The binder covered a patch of helices and adjoining loops on an orphan protein from an unclassified Marinomonas, a surface where arginines and lysines lay beside a tyrosine and several polar side chains. All structures and binding effects reported here were computed, and none came from measurement.

Target sequence, possibly a single domain of the protein: MFSLGCAYRHAKTVFILPTPPKGEYLVDPNGHLNQPCVADIIAQDGNHWRKILTIMAKLTAGKMDWREYRDTRLIQESECVLFQMPEYLDQDKRYYVCGGQMQSLVKETRDFIQLDEKGLIKVDQNLIFCPYPDYRQFPNKLIDLNLAYLNQVLENK

Starting minibinder, 83 residues: GLSPEEQREIEQFKYFASKKAALRAIIRAGPNSPAGQLAKIQLYEVQQEQIEVEEKEMEEGVEYSEEAKRIGTALDAEDIADQ

Predicted complex (target, then binder):
Amino acid sequence: MFSLGCAYRHAKTVFILPTPPKGEYLVDPNGHLNQPCVADIIAQDGNHWRKILTIMAKLTAGKMDWREYRDTRLIQESECVLFQMPEYLDQDKRYYVCGGQMQSLVKETRDFIQLDEKGLIKVDQNLIFCPYPDYRQFPNKLIDLNLAYLNQVLENK
Amino acid sequence: GLSPEEQREIEQFKYFASKKAALRAIIRAGPNSPAGQLAKIQLYEVQQEQIEVEEKEMEEGVEYSEEAKRIGTALDAEDIADQ
Repeated sequence: MFSLGCAYRHAKTVFILPTPPKGEYLVDPNGHLNQPCVADIIAQDGNHWRKILTIMAKLTAGKMDWREYRDTRLIQESECVLFQMPEYLDQDKRYYVCGGQMQSLVKETRDFIQLDEKGLIKVDQNLIFCPYPDYRQFPNKLIDLNLAYLNQVLENK
Repeated sequence: GLSPEEQREIEQFKYFASKKAALRAIIRAGPNSPAGQLAKIQLYEVQQEQIEVEEKEMEEGVEYSEEAKRIGTALDAEDIADQ
């Protein structure tokens, strides 16, 4: 399965989005094709993708500053983007299914926990339904709810 | 209606989009001309200014109404099409 960022088999975090960037960045399953850094994607695919990558960084940076994480670490070793739903979910990975289009592809009945009042972020184990990663649709408040939940789950283990 | 913060963000985006469109038109008219070469430099500078402003807003965590989200999506699409 081709991915943007690290090879899917190596990813700990997987973002599921509907539309790939225009540039030729996709990595084959073995990671033998060109893997661009974030700067390459921003230079070639512009501000729209800078916004997507920013939201991804805020979700994955942990204790690191999100701008530093985006610019030096994001998608290099631990994160990838897929543009289709994988046939099976790997229990060792975390999946962000972004936006209604991609979420509609999940046919299996799920027992979601809603993290916000409107149900914009909801979680079933390692599967997270969330807004499309645009800062107007996916504000810091929702990002913070997601991170607080994940931190709570980790503390209880 | 839009909040004052939402109105400022939308007008700011329109300001940057308008500046970039004007510079891109100069570039398209003569990319190797002196005016086109200057416009490329100016376009890069406007893009960096927009990035700096937007990333500061992302740190502050402005919340958007559904109306502002719809307007922003349409403006993003127009800017992408101009690019």

At the start, binder helix 2 laid I51 against target R50, while its glutamates E54, E55 and E59 formed salt bridges among target R50, R67 and R70. M58, on the same helix, rested on target K51, T54 and Y135. In the following loop, binder Y64 lay against target Y135 and R136. From helix 3, K69 touched target R136 and Q137, D76 paired with target K51 and R136, and I80 met target H48.

The first design carried three mutations: I to Q at position 51, E to L at position 55 and Y to G at position 64. Predicted affinity turned out far lower than for the start, which remained the working design. The variant could not be placed reliably on the target. It had given up a hydrophobic contact with target R50, the charge that paired with R50, R67 and R70, and the ring against Y135 and R136, and any of these losses could have mattered.

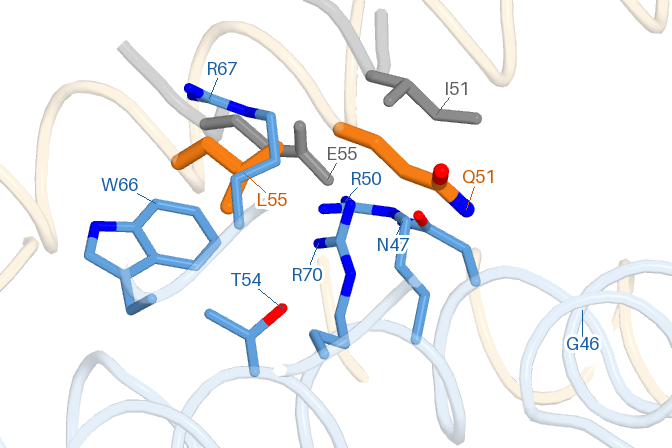
E to L at position 55 and I to Q at position 51, overlaid on the earlier pose near target R50, R67 and R70, with old side chains gray, new ones orange and target residues blue. Only one of the repeated predictions is pictured each time, with dashes for its possible hydrogen bonds; only those that persist from model to model count as bonds in the text.

The next mutation was F to M at position 13, in helix 1. Next to the working design, this variant was predicted to bind far better, and it was carried forward. The phenylalanine had only grazed target K51 and R136, whereas methionine settled against R136, perhaps because a flexible chain fitted the arginine more easily than a rigid ring. Binder E54 and E57 also gained packing on target Y135, and E57 paired with R136, although E55 lost target R70 and M58 lost its backbone hydrogen bond to target K58.

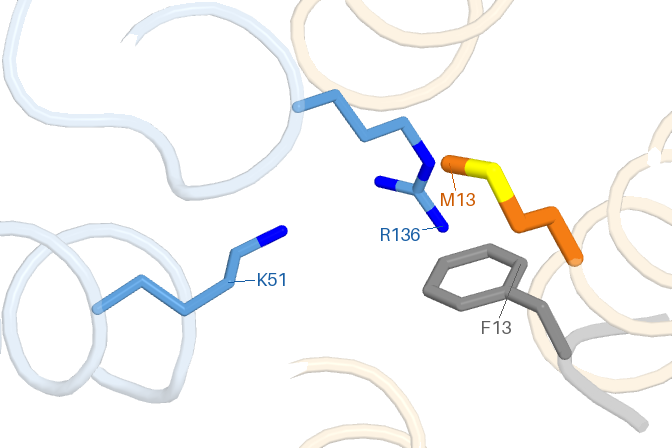
F to M at position 13, beside target K51 and R136.

Following E to K at position 55, the target was expected to be bound far more weakly, and the mutation was dropped. The helix 2 glutamate had formed salt bridges with target R50 and R67, while lysine merely leaned on R50. Binder E57 also lost its packing on target Y135 and its pairing with R136. A positive charge among arginines probably replaced attraction with repulsion.

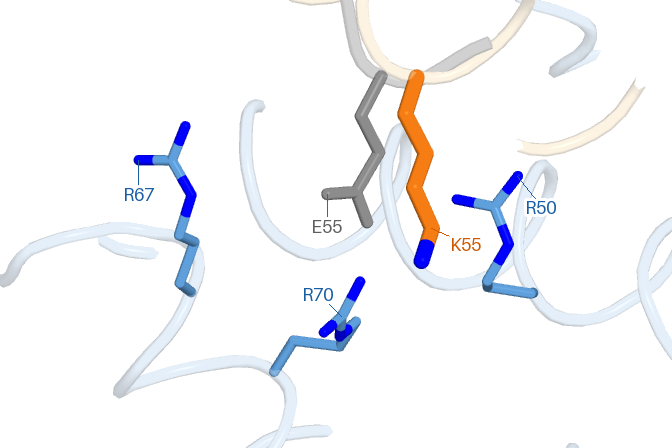
E to K at position 55, with target R50, R67 and R70.

Computed affinity after E to Q at position 59, in helix 2, came out far lower, so E59 stayed. Its salt bridge with target R67 gave way to a hydrogen bond with target W66, and the links from binder E57 to target R136 and binder T73 to target Q137 disappeared. Since glutamine nearly matches glutamate in size, the missing charge was the likely cause.

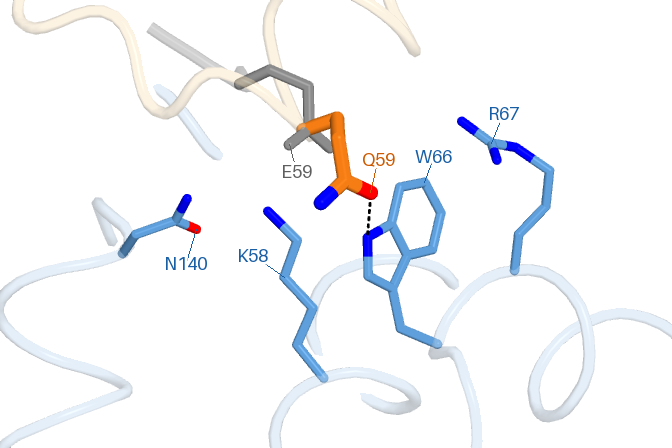
E to Q at position 59, near target K58, W66 and R67.

Another design combined E to Q at position 55, G to L at position 61 and K to F at position 69. It bound far worse than the working design in the model and was discarded. No dependable pose emerged. Neutralizing the partner of target R50 and R67 was a plausible cause, but the design also added bulk in the loop near target N140 and a ring beside R136 and Q137, and these effects could not be separated.

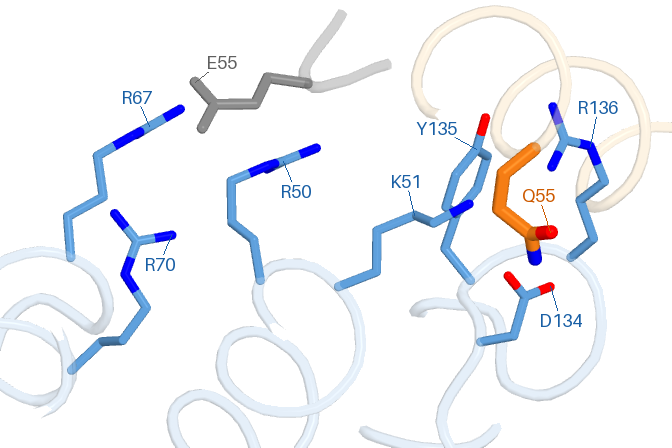
E to Q at position 55, overlaid on the earlier pose with target R50, R67 and R70.

With K to Q at position 69 alone, the target was predicted to be bound less well, and the working design was unchanged. Glutamine kept the packing of helix 3 against target R136 and Q137 and added a hydrogen bond to the R136 backbone. That arginine gained salt bridges with binder E54 and D76 while losing the one with E57. These contacts did not readily explain the decline.

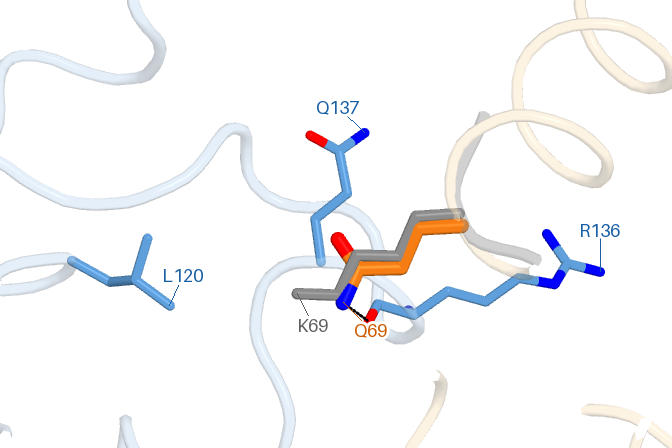
K to Q at position 69, beside target R136 and Q137.

Modelled affinity following I to S at position 80 was far lower, and isoleucine was retained. From helix 3, I80 had rested on target H48 and made a backbone hydrogen bond to target K22, but serine scarcely reached either. Binder E57 also lost its packing on target Y135 and its salt bridge with R136. A small polar side chain seemed unable to hold this edge of the interface.

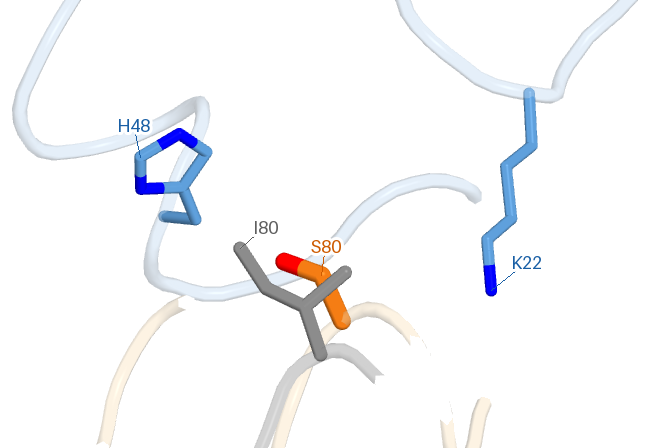
I to S at position 80, with target K22 and H48.

Compared with the working design, the variant with M to R at position 13 was predicted to bind far worse, so methionine stayed. M13 had lain against target R136, and with arginine there the binder found no convincing placement. Bringing a positive charge close to target R136 and K51 was probably unfavorable.

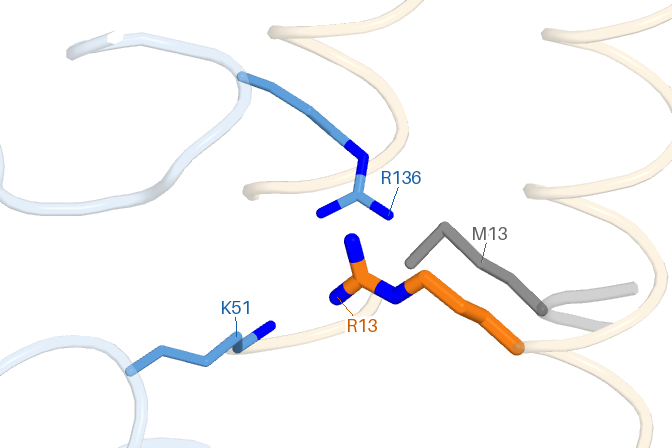
M to R at position 13, near target K51 and R136.

After E to L at position 59, the target was expected to be held far more weakly, and this mutation was also set aside. The pose was too uncertain to assign new contacts. Leucine, like glutamine before it, could not form the salt bridge to target R67. With polar and hydrophobic replacements both faring badly, the case for a negative charge here grew stronger.

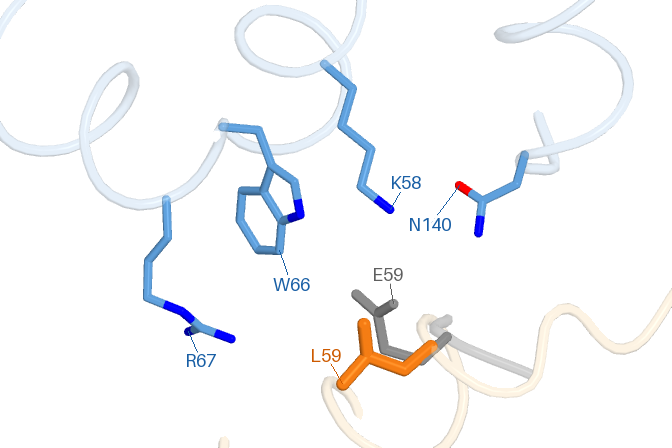
E to L at position 59, among target K58, W66, R67 and N140.

Three mutations then came together: Q to H at position 50, E to F at position 55 and K to R at position 69. Predicted affinity fell steeply, and none was kept. The complex had no trustworthy arrangement. Binder Q50 had only brushed target N47, and arginine preserved the charge at 69, so suspicion fell mainly on the loss of the E55 salt bridges to target R50 and R67, though this design did not isolate it.

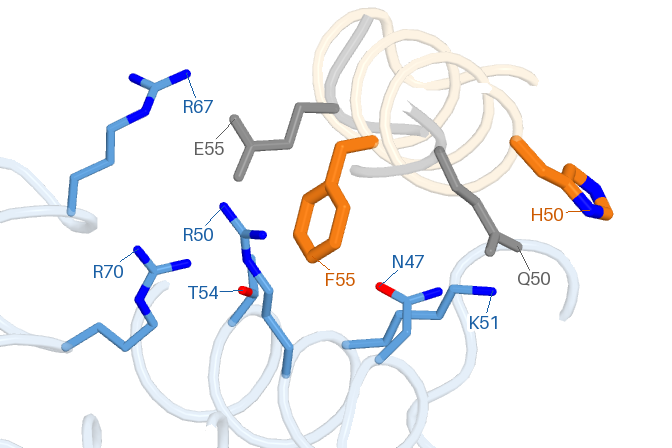
E to F at position 55 and Q to H at position 50, with target N47, R50, R67 and R70.

The next design joined Q to E at position 47, Q to E at position 50 and K to I at position 69. It bound better than the working design in the model and took its place. In helix 2, binder residue 47 still had no lasting target contact, and residue 50 still only skimmed target N47. Isoleucine lay against target R136 and Q137 as lysine had. Binder E54 gained packing on target K51, while Y64 lost target Y135 and T73 lost its hydrogen bond to target Q137. Each mutation made the binder more negative, which may have suited this basic surface, but none could be credited alone.

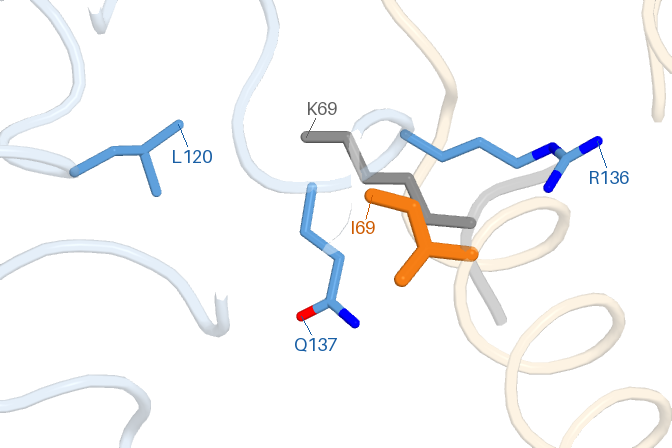
K to I at position 69, beside target L120, R136 and Q137.

Following M to E at position 58, in helix 2, the target was predicted to be bound better, and this became the working design. Glutamate preserved the packing on target Y135 and the backbone hydrogen bond to N140, gave up the contact with T54, and added a salt bridge with R50. That new charge pair probably outweighed the lost packing. Elsewhere, binder I51 reached target N47, Y64 returned to target Y135, and E54 stopped packing against target K51.

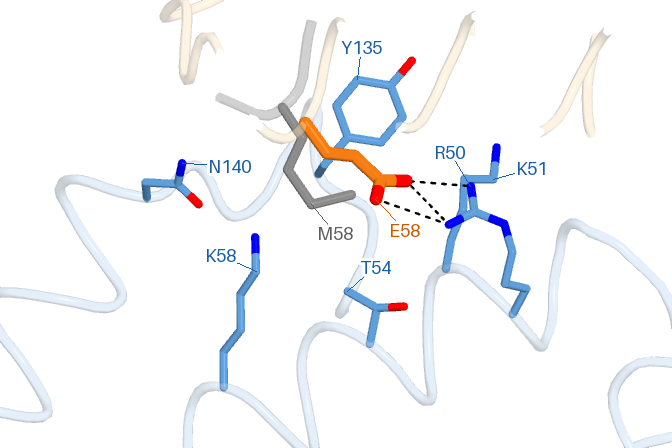
M to E at position 58, with target R50, T54, Y135 and N140.

A further design carried M to I at position 13, D to P at position 76 and I to L at position 80. Computed affinity turned out far lower, and the design was dropped. Isoleucine at 13 still touched target R136, but P76 lost the salt bridge to target K51, and L80 held neither K22 nor H48. The binder shifted, separating its E55 from target R67 and pairing its E66 with target K118. Proline, which lacks the backbone amide hydrogen that a helix uses, may have distorted helix 3, although the other mutations could have contributed.

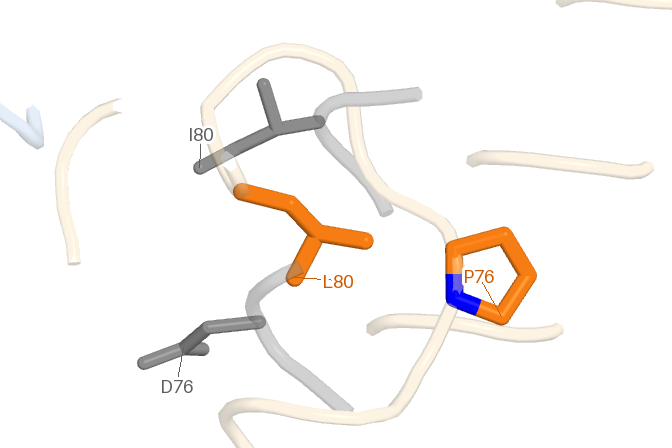
I to L at position 80 and D to P at position 76, with the old binder overlaid on the new pose.

Next to the working design, the variant with Y to E at position 64 was predicted to bind far worse, and tyrosine was kept. The loop had presented this ring to target Y135 and R136, and no reliable pose was found without it. Extra negative charge apparently could not substitute for broad aromatic packing, even beside an arginine.

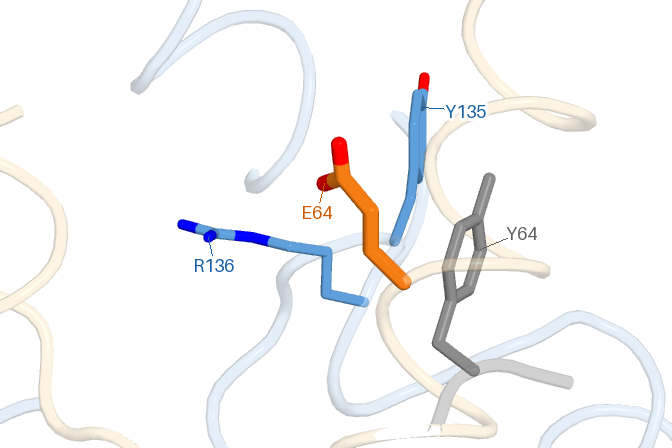
Y to E at position 64, near target Y135 and R136.

After R to K at position 28, E to H at position 58 and I to D at position 80, the target was expected to be bound far less well, and the working design stood. Position 28, in helix 1, had no steady contact either way. Histidine packed among target I55, K58, Y135, P139 and N140 and made new hydrogen bonds, but lacked the salt bridge to R50. Binder E55 lost target R67, and D80 hardly met target K22 or H48, much like the earlier serine. The richer contacts at 58 seemingly did not offset these losses.

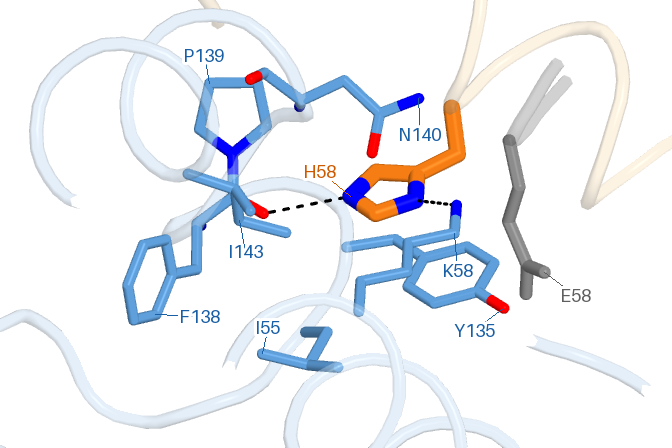
E to H at position 58, among target I55, K58, Y135, F138, P139 and N140.

Modelled affinity following I to T at position 51, G to Q at position 61 and D to W at position 76 was far lower, and these mutations were not carried forward. No credible pose was available to show new contacts. I51 had rested on target N47 and R50, G61 had lain at the fringe of N140, and D76 had paired with K51. Removing the aspartate might have eased repulsion from target D134, but any such relief was presumably outweighed by lost packing, the lost salt bridge or added bulk.

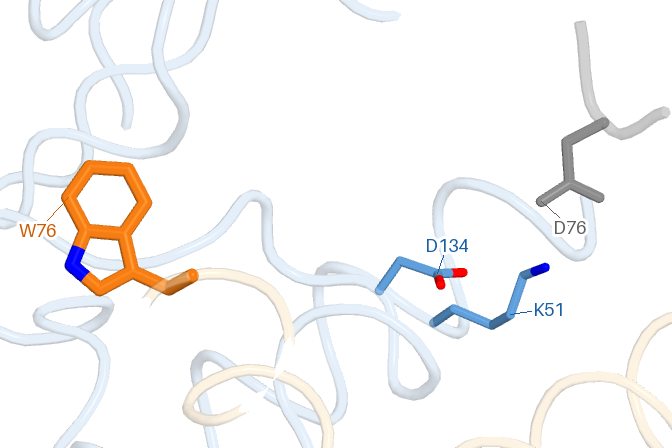
D to W at position 76, overlaid on the earlier pose beside target K51 and D134.

The best design overall was the one reached with M to E at position 58, which also carried F to M at position 13, Q to E at positions 47 and 50, and K to I at position 69. It was predicted to bind far better than the start, and its interface was modelled with confidence.

Final sequence: GLSPEEQREIEQMKYFASKKAALRAIIRAGPNSPAGQLAKIQLYEVEQEEIEVEEKEEEEGVEYSEEAIRIGTALDAEDIADQ

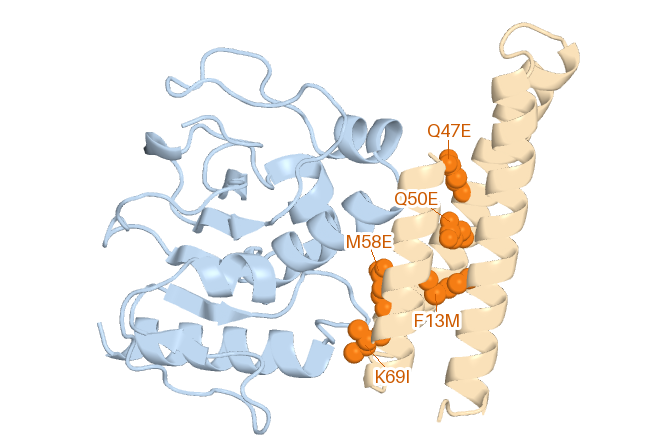
The whole final complex, with the target pale blue, the binder pale orange and the side chains that differ from the start as orange spheres.

Against this target, the predictions favored an acidic helix 2 flanked by hydrophobic and aromatic contacts. Binder glutamates at 54, 55, 57 and 58 between them engaged target R50, K51, R67 and R136, while E63 and D76 paired with target K141 and K51. Glutamate was also preferred at 59, although its salt bridge was not among the final contacts. For packing, the predictions favored flexible methionine at 13 against target R136, tyrosine at 64 against Y135 and R136, and isoleucine at 80 against H48. Isoleucines at 51 and 69 also sat in the interface, but their value was never isolated.

The predictions disfavored positive charge at 13 or 55, neutral replacements at 59 and a small polar residue at 80. Every design that replaced E55 or D76 fared far worse, though mostly with other mutations present. Added negative charge accompanied predicted gains along helix 2, but not where it displaced the packing side chains at 64 or 80.